Interviewer: The target is the endoribonuclease YbeY from Rhodospirillum rubrum: MPADPALPDPVPPGPTAPVPTDYPVRLAVDGAEGPWEALVPGVAALVEQAVLAAVAAGDPSGYGLTPGTPLEISLLLTDDAAVQALNRDYRGQDKPTNVLSFAALDAEEPLPEDGEPVLLGDVALARETVVREAADLGIAPADHVFHLVVHGVLHLLGYDHEEEEEALDMEGLETAILGARGIADPYADARGPEQEGSDR

The starting binder is a nanobody, numbered sequentially along its chain: QVQLQESGGGLVQAGGSLRLSCAASGSTFGIIFMGWYRQAPGKEREFVAGIRLGGRTYYADSVKGRFTISRDNDTVYLQMNSLKPEDTAVYYCAAGELIIEDYVTVEAYWGQGTQVTVSS

Backbone model:
């Protein structure tokens, strides 16, 4: 007998999603309080959405990962000084940048045992640079943060700008992901950001 | 809301070829995946081929080397070569739309299906 005649019959599972594969994400976010929360209220939730969207739209299976493998991502919301130090110490470039990605996956190393989480890598954002760029571009800091996190995670997933075709693929993904959140196409700018009194 | 319209199915002899098309219309803005599934009589629907917005493609083992998926804007194509009687099925176009609200989800949309019949 049915357990409750007021309940509809369970819907049989159809294909739950046209592949993309289901990769659970384990995200660690550091630095979301204080200055970052003041800049972008709710920044922890925002960056989580950006990470999840980038993983859903990206392709973790490109590394040969079994569907269902949990992915570990670390996101550091920090400042220009810390990012500059990281850029110097790990990239040999002693200058600030808006975002750094440290992809942990190396195609030459064995993947972890089945069912064990895989470290995808780390993304670090430089607060003061993000603020300046958002102002220069005339966009909300939240929108810029969302874009930079998506960009950084796509790098962790192996997307790159080395060739024009690869750059167009990555930028197309970014545009679609940002569009799903109602954020304008970041690559539609015909010229660089305008500065006060220097437009020519 | 996404609507999917398949075309290109039909009857073909074993060893022959067919090309399926699927045009997406409506609010296609957040589509990150398009692909093909098939369902033979008495069997469950199974994945055939897919293409992600970033250009990466996926194939079921049973069709690798014979089928090729491609995408032109909101239209996806499935070139099916060296067809076998076991490829006989209704082929469904599917799309995955990225939804970013309180939660990040991928919502599935399905076409009505197109019959492919491969005679021995």

Designer: All structures and binding outcomes here come from computation, not from measurement.

Interviewer: How does lysine in place of the binder's Ile32 look for binding?

Designer: Very poor; predicted binding deteriorates sharply. Ile32, in CDR1, rests against the target's Ala57, while the lysine variant has no reliable pose. A charged side chain probably suits that nonpolar contact badly.

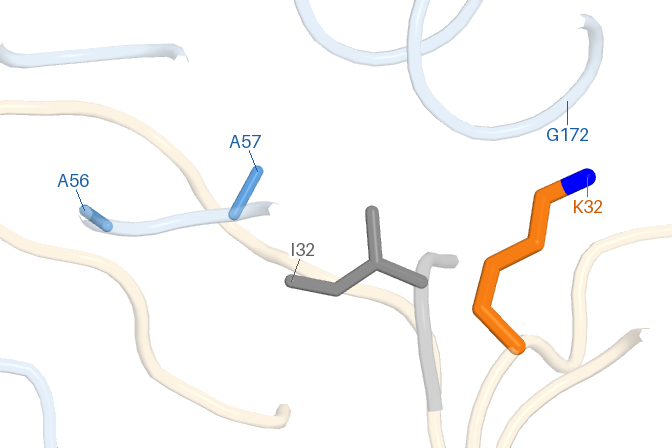
Lysine in place of Ile32 near the target's Ala56, Ala57 and Gly172, with the old side chain gray, the new one orange and target residues blue. Here and below, any dashes link polar atoms that lie close in one sampled model; the text follows the consensus of the predictions, so the two can differ.

Interviewer: Verdict on valine in place of Phe33?

Designer: Neutral, as predicted. Phe33 lies against the target's Pro18, and valine meets both Pro18 and Val19. This loop seems content with a smaller hydrophobic partner, but the baseline keeps phenylalanine.

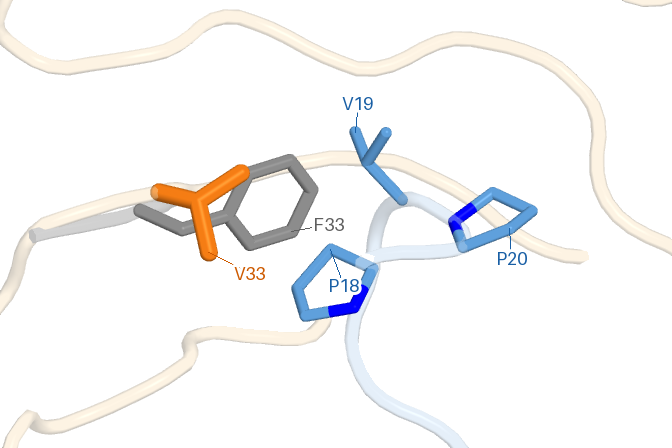
Valine in place of Phe33, beside the target's Pro18, Val19 and Pro20.

Interviewer: Would ordering aspartate in place of Gly54, together with lysine in place of Gly96, give me a better binder than I have now?

Designer: No, a far worse one is predicted. Gly54, in CDR2, grazes the target's Tyr159, Asp169 and Leu173, while Gly96, in CDR3, makes no consistent contact. The variant cannot be placed with confidence. Aspartate might repel Asp169, or lysine might crowd CDR3, but this trial cannot separate them.

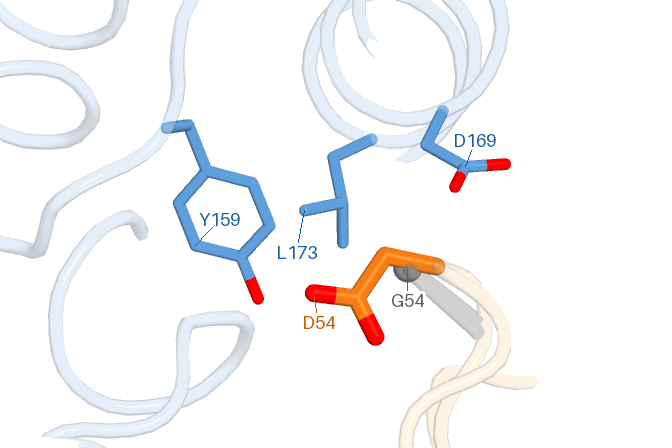
Aspartate in place of Gly54, laid onto the earlier design's pose, with the target's Tyr159, Asp169 and Leu173.

Interviewer: How does tyrosine in place of Leu98 look?

Designer: Very poor; modelled binding falls steeply. Leu98, in CDR3, nestles among the target's helical residues Ala53, Ile177 and Ala180. With tyrosine, no dependable pose emerges. The ring and its hydroxyl are probably too bulky or polar for that hydrophobic patch.

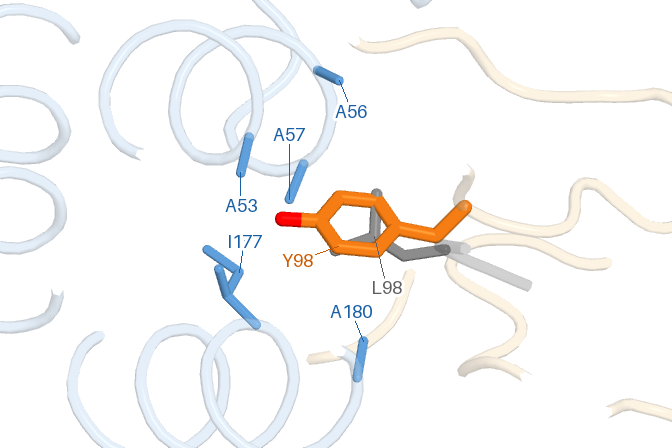
Tyrosine in place of Leu98, near the target's Ala53, Ile177 and Ala180.

Interviewer: Verdict on arginine in place of Tyr58?

Designer: Neutral in the prediction. Tyr58 leans on the target's Asp59 and hydrogen-bonds to it, whereas arginine only brushes Asp59 and Ser61. Losing that bond appears to cost little, and the opposite charges form no salt bridge. Tyrosine stays.

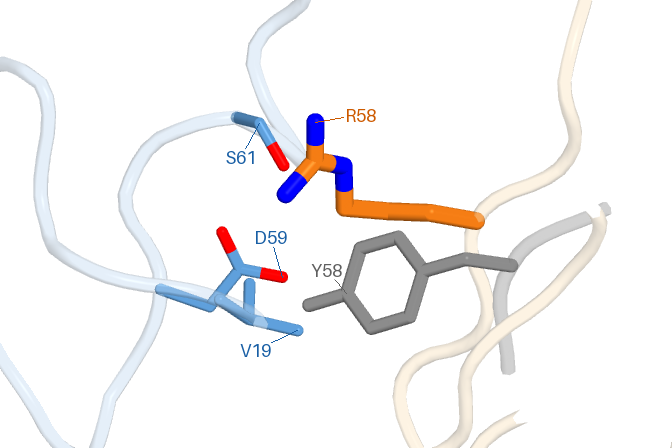
Arginine in place of Tyr58, with the target's Val19, Asp59 and Ser61.

Interviewer: Would methionine in place of Ile32, plus glutamine in place of Asp102, give me a better binder?

Designer: No, a worse one is expected. Methionine keeps isoleucine's contact with the target's Ala57, and glutamine skims the target's Gln49 just as aspartate does. The pose moves, but the contacts don't explain the loss or single out either mutation.

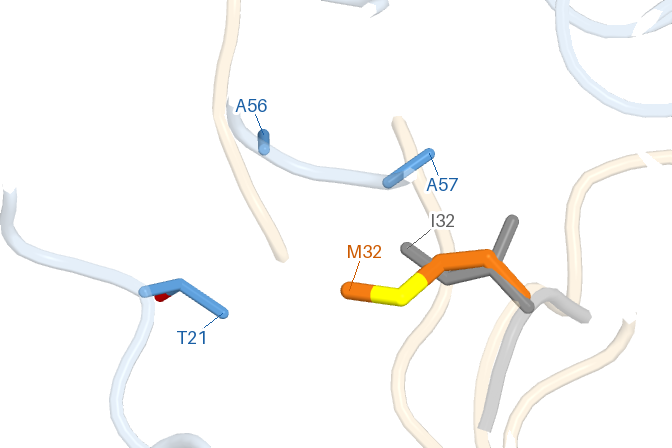
Methionine in place of Ile32, near the target's Thr21, Ala56 and Ala57.

Interviewer: How does serine in place of Ala108 look?

Designer: Unremarkable, with predicted binding about unchanged. Neither side chain at this CDR3 position holds a contact with the target, so the hydroxyl presumably has little to offer. The baseline is still the starting design.

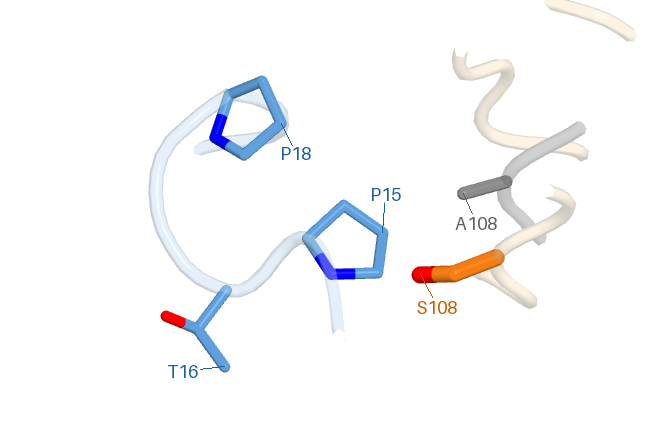
Serine in place of Ala108, with the target's Pro15, Thr16 and Pro18.

Interviewer: Verdict on isoleucine in place of Phe29, with glutamate in place of Ala108?

Designer: Beneficial, by prediction, and the pair enters the baseline. Isoleucine sits against the target's Gly179 as phenylalanine does, and glutamate just reaches the target's Pro15, where alanine has no lasting contact. The binder's Arg56 also loses its hydrogen bond to the backbone of the target's Leu157. These changes don't explain the gain, and neither mutation can be credited alone.

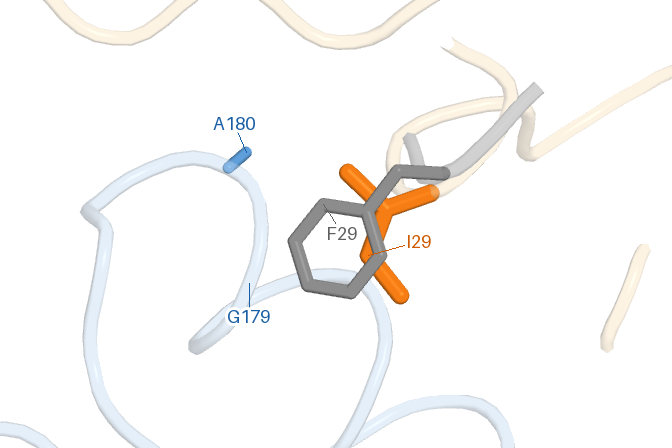
Isoleucine in place of Phe29, beside the target's Gly179 and Ala180.

Interviewer: Would ordering tyrosine in place of Gly96 get me a better binder?

Designer: No, it is predicted to bind worse. Unlike glycine, tyrosine presses against the target's Val19 and Thr21. But the pose shifts, the binder's Tyr37 loses a hydrogen bond to the backbone of the target's Ala17, and its Ile100 leaves the target's Gln49. The added bulk may disturb the wider fit.

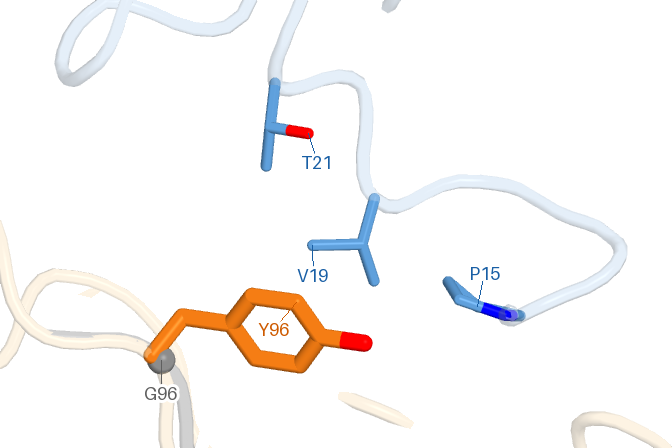
Tyrosine in place of Gly96, near the target's Pro15, Val19 and Thr21.

Interviewer: How does glycine in place of Arg56 look?

Designer: Unremarkable; computed binding stays about level. Arg56, in CDR2, hydrogen-bonds to the target's Tyr159 and Asp59 backbone, and lies against its Gly62. Glycine gives all that up, and the pose moves. Those polar contacts may only just repay the cost of shedding water and immobilizing a long side chain. The baseline retains arginine.

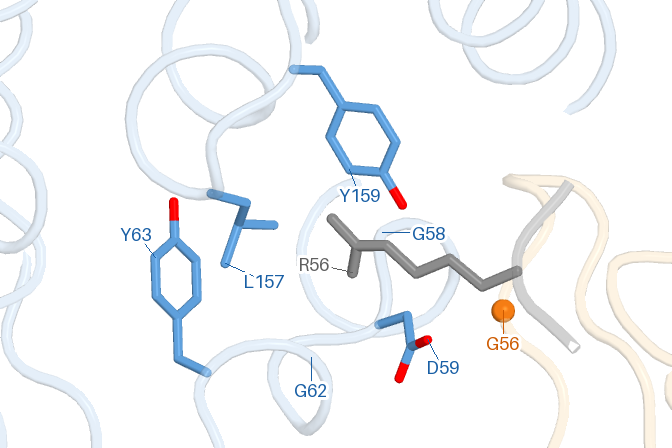
Glycine in place of Arg56, with the target's Asp59, Gly62 and Tyr159.

Interviewer: Verdict on isoleucine in place of Val104?

Designer: Detrimental, according to the prediction. Val104, in CDR3, fits against the target's Gln49, Leu52 and Ala53. Isoleucine keeps Leu52 and Ala53 but loses Gln49, and the binder's Leu98 comes away from Ala53. Even one extra carbon seems to upset the packing along this helix.

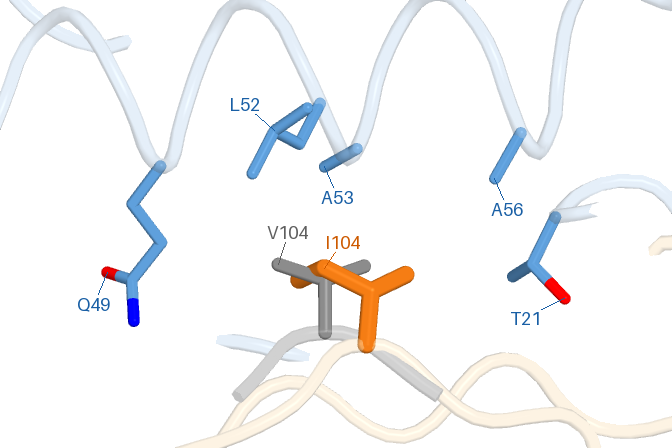
Isoleucine in place of Val104, beside the target's Gln49, Leu52 and Ala53.

Interviewer: Would alanine in place of Gly54 give me a better binder?

Designer: Yes, a better one is predicted, and it becomes the baseline. Glycine only skims the target's Asp169 and Leu173, while alanine settles against Leu173. The methyl group plausibly adds hydrophobic contact without crowding, enough to offset a pose shift that costs the binder's Tyr37 its bond to the target's Ala17.

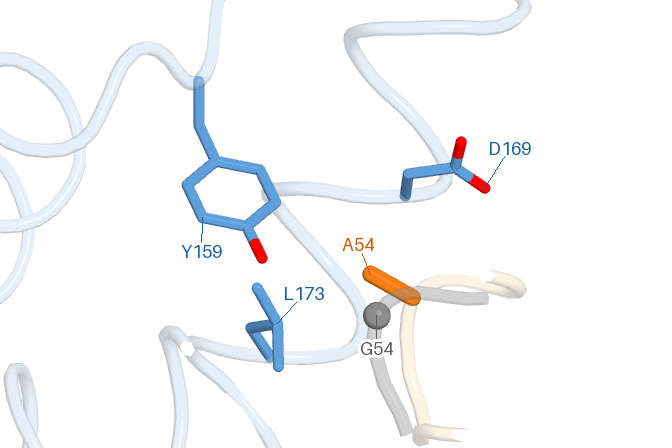
Alanine in place of Gly54, near the target's Tyr159, Asp169 and Leu173.

Interviewer: How does histidine in place of Arg52 look?

Designer: Promising: predicted binding improves, so histidine joins the baseline. Arg52, in CDR2, forms a salt bridge with the target's Asp59 and a hydrogen bond to its Ala56 backbone. Histidine bonds to the Ala57 backbone instead, and lies against Asp59 and Leu173. As the pose adjusts, the binder's Tyr37 regains its bond to the target's Ala17, and Glu108 meets the target's Pro18. A compact ring's fit may matter more here than charge pairing.

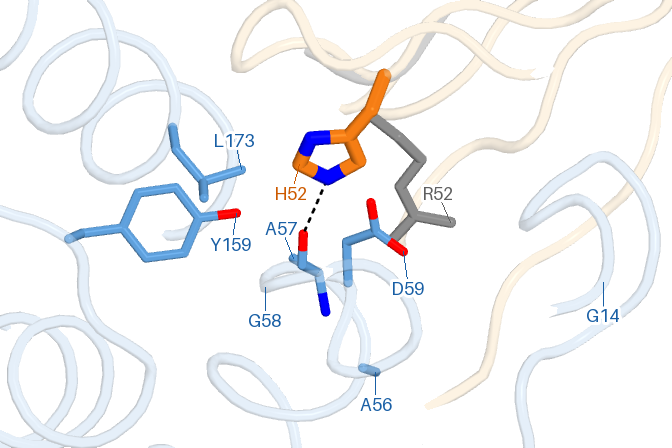
Histidine in place of Arg52, with the target's Ala56, Ala57, Asp59 and Leu173.

Interviewer: Verdict on leucine in place of Val106?

Designer: Neutral, as modelled. Val106, in CDR3, hardly reaches the target's Ala56, whereas leucine rests on its Val19 and Pro20. Meanwhile the binder's Tyr58 loses a hydrogen bond to the target's Ser61, so gain and loss may cancel. Valine stays.

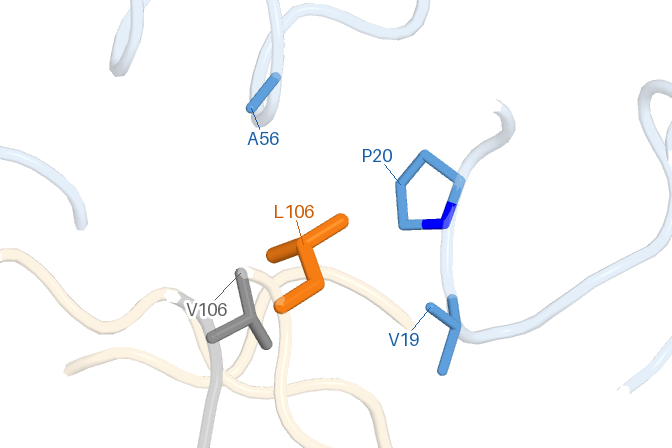
Leucine in place of Val106, near the target's Val19, Pro20 and Ala56.

Interviewer: Would ordering glutamate in place of Leu53 give me a better binder?

Designer: No, weaker binding is predicted. Both side chains at this CDR2 position contact the target's Leu173, but a carboxylate probably pays to give up water beside that hydrophobic residue, where leucine is a natural match.

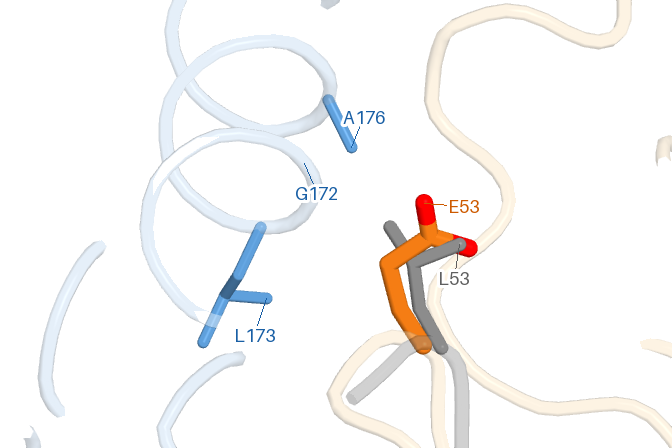
Glutamate in place of Leu53, beside the target's Gly172, Leu173 and Ala176.

Interviewer: Which design is best overall?

Designer: The one carrying Ile29, His52, Ala54 and Glu108. It has a confidently modelled interface and is predicted to bind far better than the start: QVQLQESGGGLVQAGGSLRLSCAASGSTIGIIFMGWYRQAPGKEREFVAGIHLAGRTYYADSVKGRFTISRDNDTVYLQMNSLKPEDTAVYYCAAGELIIEDYVTVEEYWGQGTQVTVSS

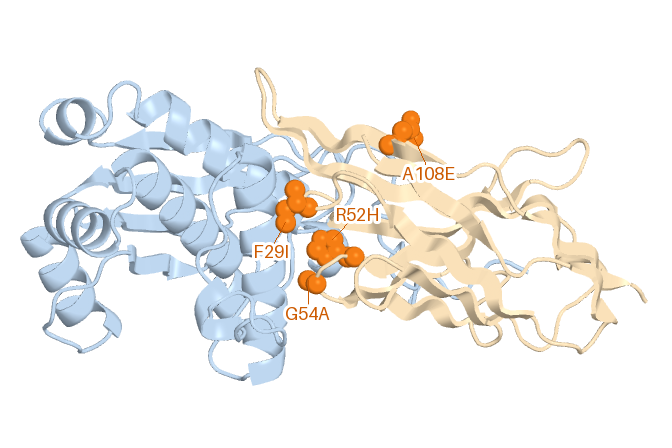
The whole final complex, with the target pale blue, the binder pale orange and side chains that differ from the start as orange spheres.

Interviewer: What does this target want from a binder?

Designer: The predictions favor closely fitting aliphatic side chains against its helices: Ile32 on the target's Ala57, Leu53 on Leu173, Leu98 among Ala53, Ile177 and Ala180, and Val104 along Gln49, Leu52 and Ala53. The binder's Ile100, never varied, extends that surface toward the target's Arg181.

In CDR2 they favor histidine at 52, combining a backbone hydrogen bond with close packing, and alanine at 54, which ends up against the target's Tyr159. Ile29 and Glu108 are supported only as a pair. Binder positions 33, 56, 58 and 106 tolerate the substitutions tried, even where hydrogen bonds disappear.

The predictions argue against lysine at 32, glutamate at 53, and extra bulk at 96, 98 or 104. They also disfavor Asp54 combined with Lys96, and Met32 combined with Gln102.